The target is a bacterial Rho RNA-BD domain-containing protein, possibly a single domain of it.

Target sequence: MTAITPDMPTMQLLKIANDNHVGAIQLSEQDRAFLITILKEKAQDELEYGEEVEFEKVRLVRRVTGAVSIFFEKDEPPKPAKKKAAAEG

Starting nanobody, numbered sequentially along the chain: QVQLAETGGGLVQPGGARTLSCAASESVSSLNSIGWYRQAPGKPRELVAEIYSDGRIIYGDSLKGRFTISRDNAANTVNLQMNNLAPEDTALYYCNAVKMKKKRFLSYWGQGTQVTVSS

In silico complex, binder last:
């Protein structure tokens, strides 16, 4: 199991969060809660008010009020494009 | 804009070993991360191993110990050594890289190389 630490750069933490969200890695509830806590601290320390940063399906937001939020897109990946050969002959 | 090319796939017997290599179109040291994912049919893509720019390495949950990732800056490749392969390791293996550009993290993927473990 990968250890999550507060000294990790924000990009690494966002990538771990994205990977967990899409099922590419499995985090315990405890590790996921810790990850979210660290990401919020990073947002307070590194983002300007109203700024956000994202990686794939994860957005880390510093609101204009200074409050921090994390959003996850829950949509499945788009299905692969399938045959449209009939229109082309 | 980052192009990734995987090599080293193929058919291998159970218990066997294989090294995958990923060549990048940019210096590997300039990327925020580079690593390997895999996807078997009908399963979600899963992390195998990745190296971050600060040298930190993360392995997937069930693969640590049998697989080793390394960076070869002289060859500008990232290599995955896979040992004691089993049928459940059969998958399409993808190289992935992340680079920050203008406060955005952009993810790049190779086309993948197939590893098939069969008796």
């Amino acid at each position: 199991m990968t250890a999550i630490t507060p000294d990790m750069p924000t990009m690494q933490l966002l990538k771990i969060a994205n990977d967990n969200h899409v099922g590419a890695i499995q985090l315990s509830e405890q590790d996921r809660a810790f990850l979210i806590t660290i990401l919020k601290e990073k947002a307070q320390d590194e983002l300007e008010y109203g700024e956000e940063v994202e990686f794939e399906k994860v957005r880390l937001v510093r609101r204009v009020t200074g409050a921090v939020s994390i959003f996850f897109e829950k949509d499945e990946p788009p299905k692969p494009a399938k045959k449209k050969a009939a229109a082309e002959g | 804009q980052v192009q990734l090319a995987e090599t080293g796939g193929g058919l291998v017997q159970p218990g066997g070993a294989r090294t995958l290599s990923c060549a990048a179109s940019e210096s590997v040291s300039s990327l925020n991360s580079i690593g390997w994912y895999r996807q078997a049919p009908g399963k979600p893509r899963e992390l195998v191993a990745e190296i971050y720019s600060d040298g930190r390495i993360i392995y997937g949950d069930s693969l640590k110990g049998r697989f080793t990732i390394s960076r070869d800056n002289a060859a500008n490749t990232v290599n995955l050594q896979m040992n004691n392969l089993a049928p459940e390791d059969t998958a399409l293996y993808y190289c992935n890289a992340v680079k920050m550009k203008k406060k955005r993290f952009l993810s790049y993927w190779g086309q993948g190389t197939q590893v098939t473990v069969s008796s």

Every structure and every conclusion about binding here comes from computational prediction, not from measurement.

## Mutant 1: E50G and S107L

The binder's E50, in CDR2, forms a salt bridge with target K15, while S107 in CDR3 rests against target F55 and hydrogen-bonds to E56. Replacing both is predicted to be severely damaging, and the starting design stays. No reliable complex emerges. Glycine cannot pair with lysine and leucine has no hydroxyl, so either loss could be responsible.

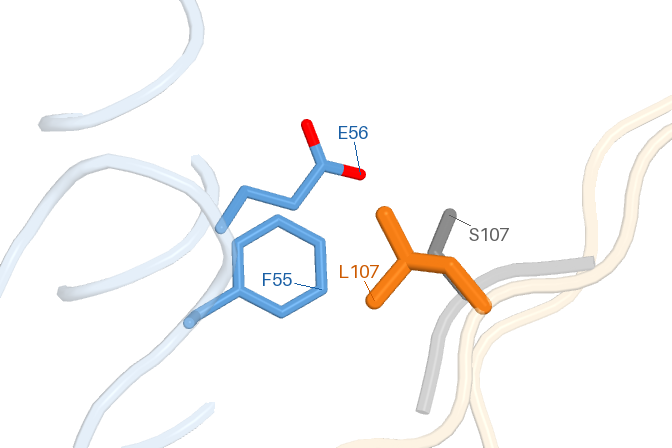
S107L laid onto the earlier design's pose by target F55 and E56, with the old side chain gray, the new one orange and target residues blue. Here and below, any dashes link polar atoms that lie close in one sampled model; the text goes by what most predictions agree on, which may be fewer bonds.

## Mutant 2: Y52W and K103T

Y52 in CDR2 lies against the target helix at M11, Q12 and K15, and K103 in CDR3 pairs with target E51. The modelled interface deteriorates. Tryptophan keeps the same neighbours, but threonine makes no lasting contact, and binder D54 loses its hydrogen bond to target Q12. The missing salt bridge and the larger ring are both plausible costs.

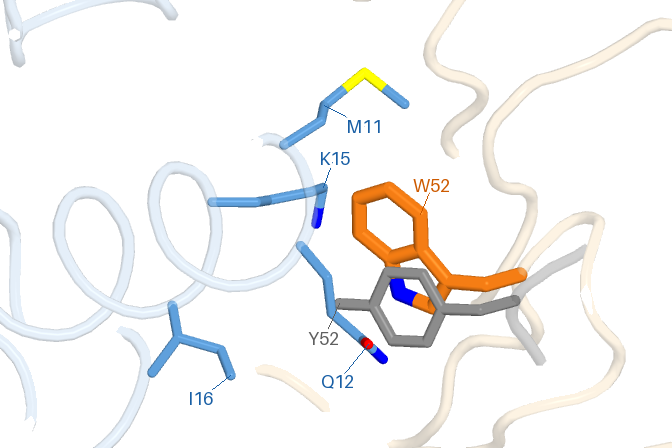
Y52W beside target M11, Q12, K15 and I16.

## Mutant 3: D54K and I58L

Within CDR2, D54 hydrogen-bonds to target Q12, and I58 touches target T2 and I16. This mutant is far inferior by the score. Leucine retains the isoleucine's partners, whereas K54 finds none, and binder R56 also lets go of Q12. The charge reversal may disrupt the polar contacts around that glutamine, though its effect is not isolated.

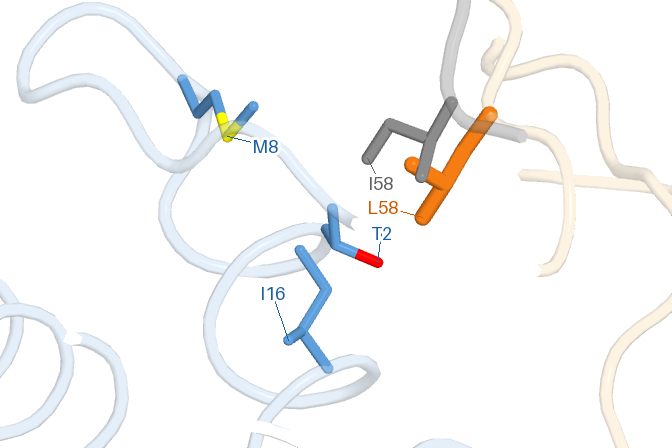
I58L with target T2, M8 and I16.

## Mutant 4: D54N and R56S

Binder D54 and R56 both hydrogen-bond to target Q12, and R56 also lies along M8 and forms a salt bridge with D7. The replacements are predicted to diminish binding. N54 only grazes target P9 and Q12, while S56 keeps just the Q12 bond. Serine is probably too short to reach the target's N-terminal loop, and it has no charge to offer D7.

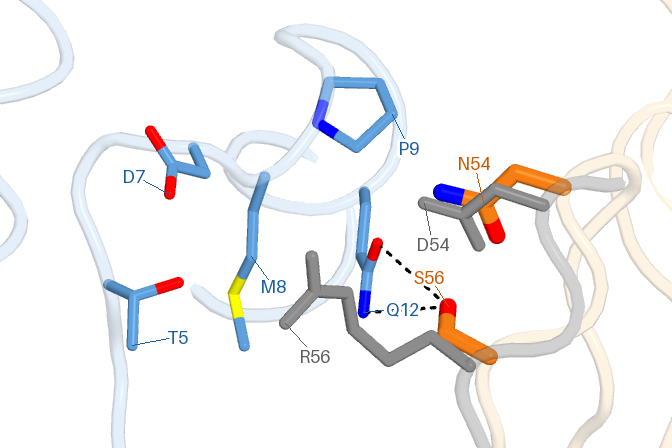
R56S and D54N near target D7, M8, P9 and Q12.

## Mutant 5: N96M

N96, at the base of CDR3, makes only faint contact with target K15. Methionine here is predicted to be harmful. It presses against K15, but binder Y52 loses its own contact with that lysine. The likely lesson is that a small polar residue suits this charged neighbour better than a longer, nonpolar one.

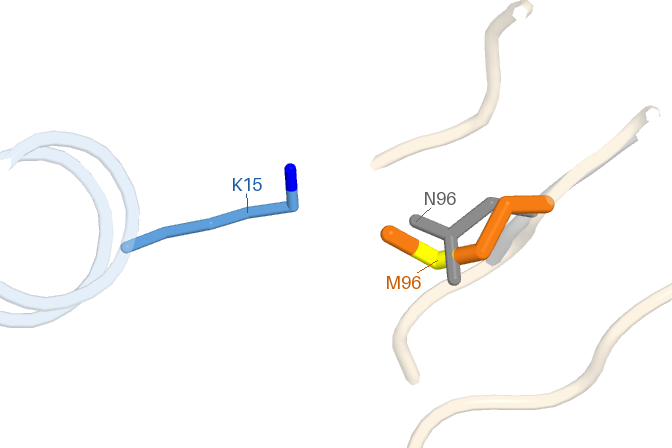
N96M next to target K15.

## Mutant 6: Y52F and M100R

The binder's Y52 covers target M11, Q12 and K15, while M100 in CDR3 has no consistent partner. The modelled interface improves, and this becomes the best design so far. F52 touches the same residues, R100 stays clear of the target, and binder F105 loses target L14. The ring appears to manage without its hydroxyl, but the contacts do not explain the gain or assign it to either replacement.

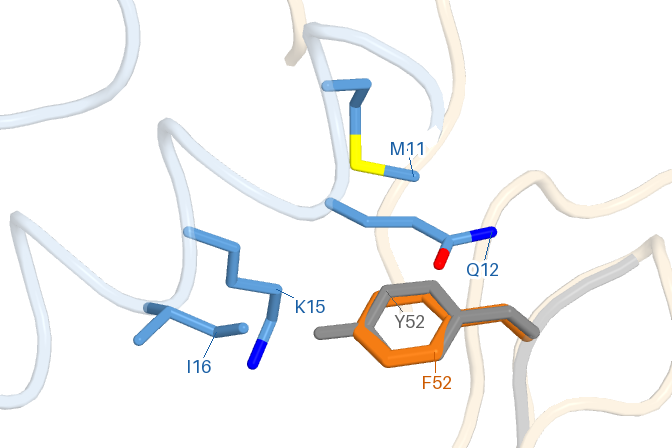
Y52F against target M11, Q12, K15 and I16.

## Mutant 7: I57A and R104S

I57 in CDR2 makes a backbone hydrogen bond to target T2, and R104 in CDR3 forms a salt bridge with target E54. The mutant is inferior to the best design so far by the score. A57 disengages and S104 merely brushes E54. Binder D61 gains a hydrogen bond to the backbone of target M1, which apparently does not make up for the losses.

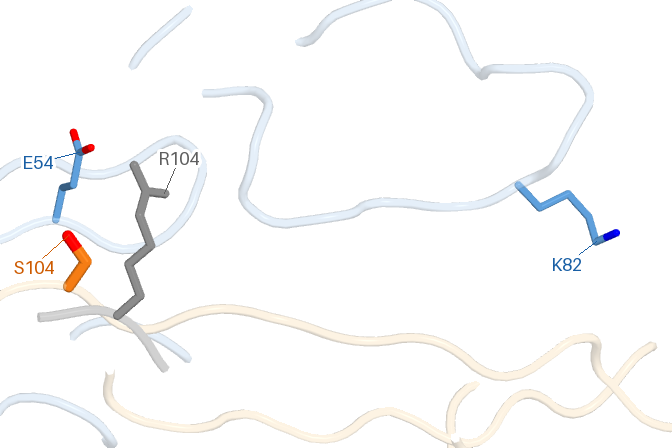
R104S with target E54 and K82.

## Mutant 8: F105L and S107R

In CDR3, F105 sits on the hydrophobic patch of target M11, V53 and F55, and S107 contacts target F55 and E56. Predicted binding diminishes sharply, with no dependable placement of the binder. Leucine may cover the patch less well, or arginine may be too bulky despite the acidic E56 nearby.

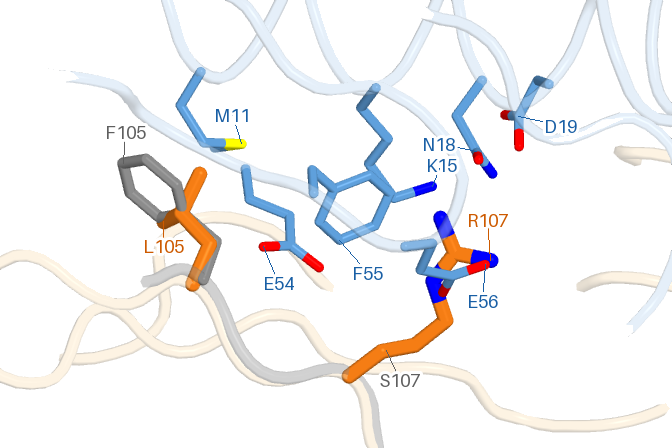
S107R and F105L laid onto the earlier design's pose, near target M11, K15, F55 and E56.

## Mutant 9: S107M

The binder's S107, which touches target F55 and hydrogen-bonds to E56, is now replaced alone. The change is predicted to be damaging. Methionine still touches both and reaches target K15 as well, but the hydrogen bond is gone. That bond, or serine's small size, seems to matter more than added contact.

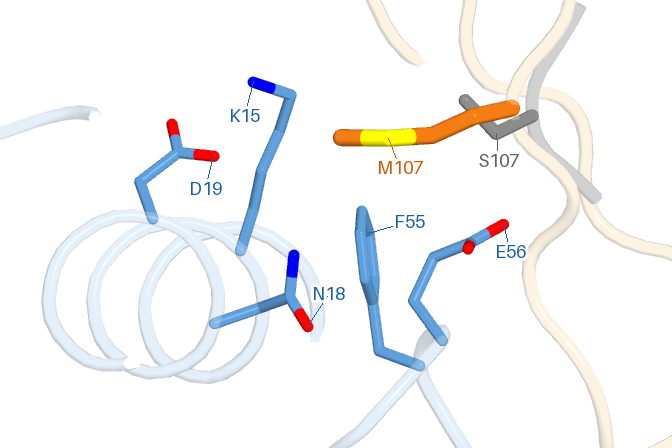
S107M among target K15, F55 and E56.

## Mutant 10: D54S and S107N

Binder D54 and S107 hydrogen-bond to target Q12 and E56, respectively. With both replaced, the modelled interface deteriorates drastically, and the binder has no convincing position. Both new side chains can form hydrogen bonds, so polarity alone seems insufficient. Length or charge probably matters at one site or both.

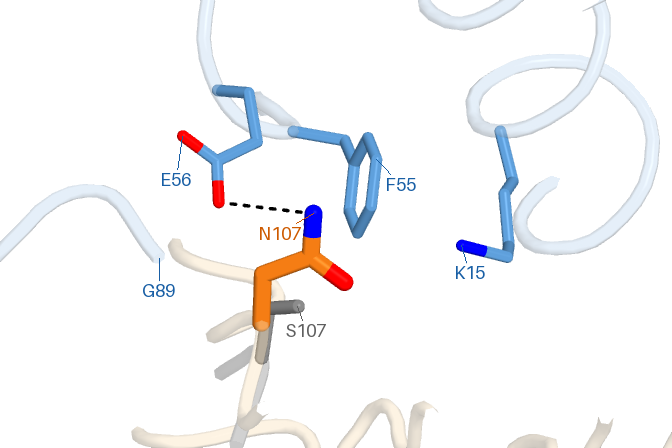
S107N near target K15, F55 and E56.

## Mutant 11: F52Y and D54S

Binder F52, against target M11, Q12 and K15, returns to tyrosine, and D54, bonded to target Q12, becomes serine. The pair is predicted to be very harmful, leaving no trustworthy complex. Since the starting design docks with Y52, suspicion falls mainly on D54S, although it is not tested alone.

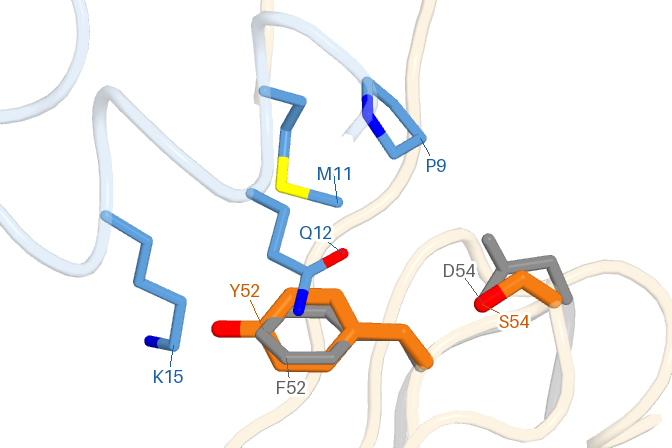
F52Y and D54S by target P9, M11, Q12 and K15.

## Mutant 12: F52Q and I57L

The ring of binder F52 spans target M11, Q12 and K15, and the backbone of I57 bonds to target T2. By the score, this mutant is greatly inferior. Q52 hydrogen-bonds to Q12 but gives up M11 and K15. L57 loses its contact, and binder I58 leaves target I16. A new hydrogen bond is probably a poor exchange for broad coverage of the helix.

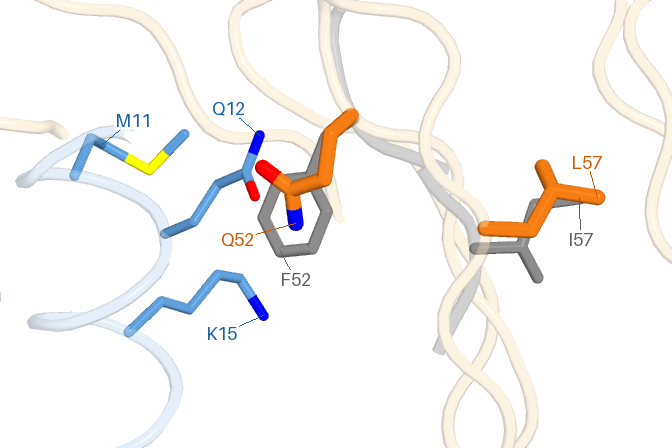
F52Q and I57L with target M11, Q12 and K15.

## Mutant 13: R56L and F105I

Binder R56 engages target D7, M8 and Q12, while F105 covers target M11, V53 and F55. These replacements are predicted to diminish binding. I105 keeps the same hydrophobic partners, but L56 touches only target T2. Losing arginine's polar contacts is the more visible cost, though isoleucine may also fit less snugly than a ring.

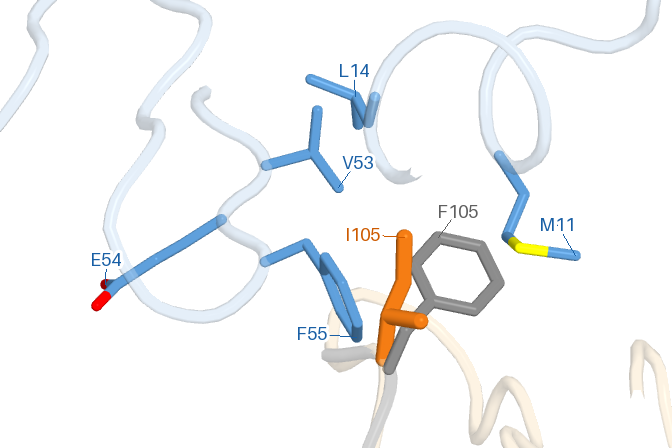
F105I beside target M11, L14, V53 and F55.

## Mutant 14: D54E and V98I

Binder D54 bonds to target Q12, and V98 in CDR3 nestles against target K15 and F55. Each side chain grows by one carbon. The result is predicted to be highly damaging, and the model cannot settle on a complex. With the chemistry preserved, this suggests a tight size limit in at least one of these places.

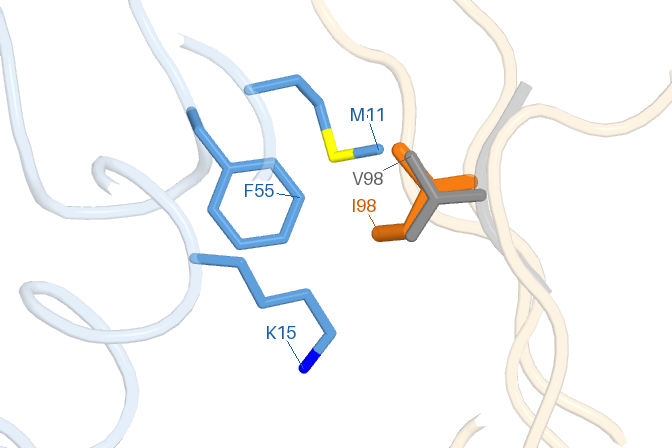
V98I among target M11, K15 and F55.

## Mutant 15: N32D and S33A

In CDR1, N32 rests against target M11, and S33 lightly touches target M11 and K15. The pair is predicted to be advantageous and is carried forward as the best design so far. D32 now only skims M11, while A33 keeps the serine's light contacts. Added negative charge might complement target K15, but no new salt bridge appears, so the gain remains unexplained.

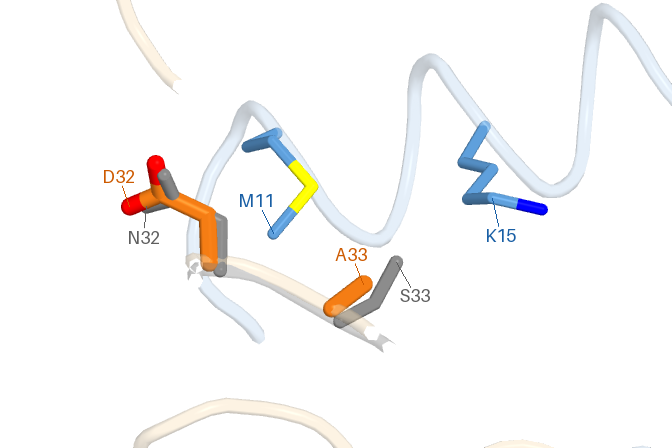
S33A and N32D near target M11 and K15.

## Mutant 16: A33K and V98L

Binder A33 sits at the edge of target M11 and K15, and V98 contacts target K15 and F55. The modelled interface deteriorates severely, and no credible binding mode remains. Lysine would bring positive charge close to K15, while leucine could crowd the valine's space. Either might account for the result.

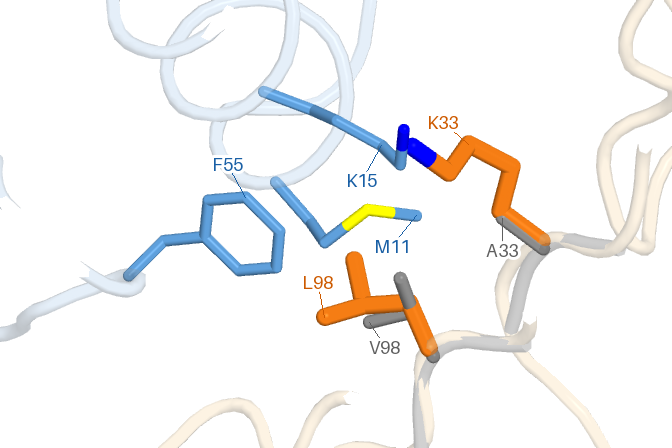
V98L and A33K laid onto the earlier design's pose, with target M11, K15 and F55.

## Mutant 17: I58R

In the best design so far, I58 in CDR2 touches target I16. Arginine here is predicted to boost binding, and the replacement is kept. R58 holds on to I16, reaches target T2 and forms a salt bridge with D19. Its long stem probably stands in for isoleucine while its tip adds a charge pair. This apparently outweighs its nearness to the positive target K15 and the loss of binder contacts from R56 to target Q12 and from R104 and F105 to target E54.

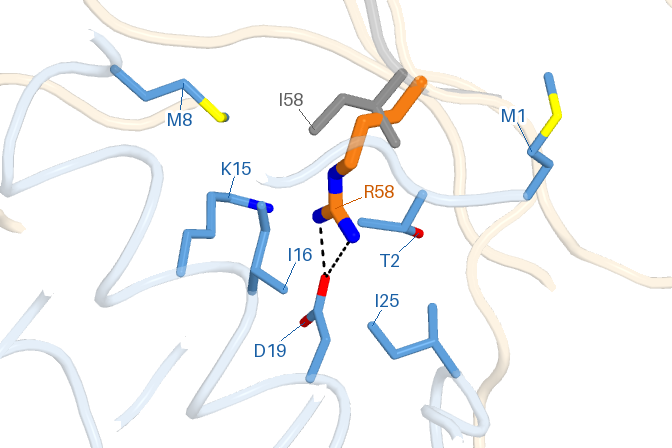
I58R with target T2, K15, I16 and D19.

## Mutant 18: R104L and S107Y

Binder R104 by now only grazes target E54, while S107 still touches target F55 and bonds to E56. This mutant is predicted to be strongly harmful, and its docking is unresolved. Tyrosine has a hydroxyl but carries it much farther out than serine does. Crowding at 107 would fit the earlier mutants, although R104L may contribute.

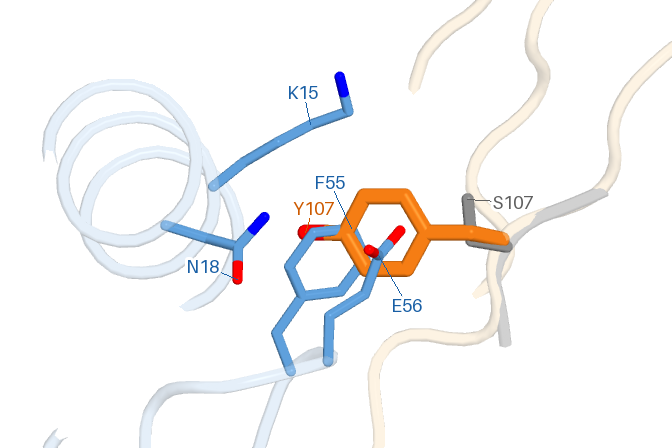
S107Y laid onto the earlier design's pose near target K15, N18, F55 and E56.

## Mutant 19: A33E and R56W

Binder A33 now lies against target K15, and R56 contacts target M8 and pairs with D7. The mutant is far inferior by the score. E33 forms a salt bridge with K15, and W56 touches target M8, Q12 and I16, but the D7 bridge disappears, binder E50 no longer lies snugly against K15, and the binder shifts position. The new contacts likely come at the expense of the overall fit.

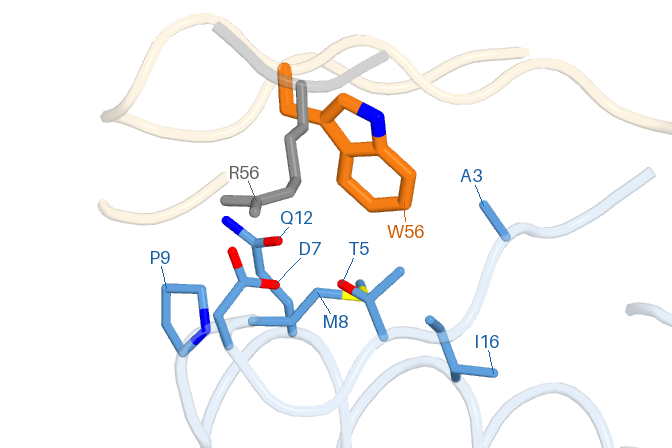
R56W among target D7, M8, Q12 and I16.

## What the predictions favor

The best design overall is mutant 17, which carries N32D, S33A, Y52F, I58R and M100R. Its interface is modelled with confidence, and it is predicted to bind far better than the starting design.

Final sequence: QVQLAETGGGLVQPGGARTLSCAASESVSSLDAIGWYRQAPGKPRELVAEIFSDGRIRYGDSLKGRFTISRDNAANTVNLQMNNLAPEDTALYYCNAVKRKKKRFLSYWGQGTQVTVSS

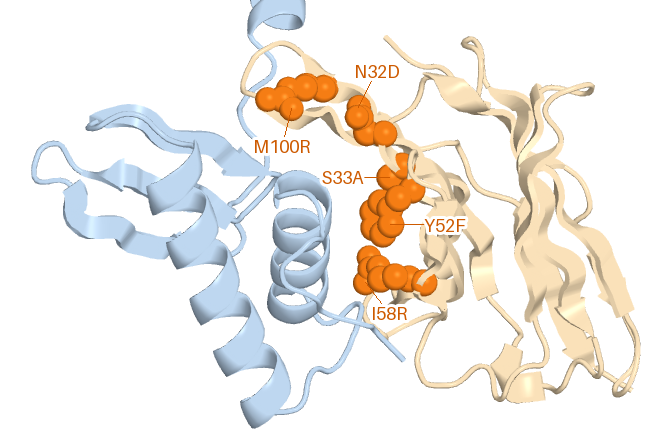
The whole final complex, with the target pale blue, the binder pale orange and the side chains that differ from the start as orange spheres.

On the target helix, the predictions favor surrounding K15 with an acidic binder residue at 50, hydrogen-bonding residues at 37 and 96, and small side chains at 33 and 98. An aromatic ring at binder 52 covers target M11 and Q12, with aspartate at 54 bonding to Q12. Arginines at binder 56 and 58 combine nonpolar contact with salt bridges to target D7 and D19.

On the target's strand side, the favored binder has a hydrophobic residue at 105, phenylalanine in the best design, over target M11, V53 and F55. It also has lysine at 103 for target E51 and serine at 107 for target E56. Backbone hydrogen bonds from binder L47 to target A24 and from Y59 to target M1 complete the interface, though those positions are untested.

The predictions argue against methionine at binder 96 and against enlarging S107. Changing D54, R56 or V98, or removing the ring at 52, also accompanies poorer predicted binding, but only ever alongside another replacement, so those warnings are less certain. Above all, avoid trading an established hydrogen bond or salt bridge for mere bulk.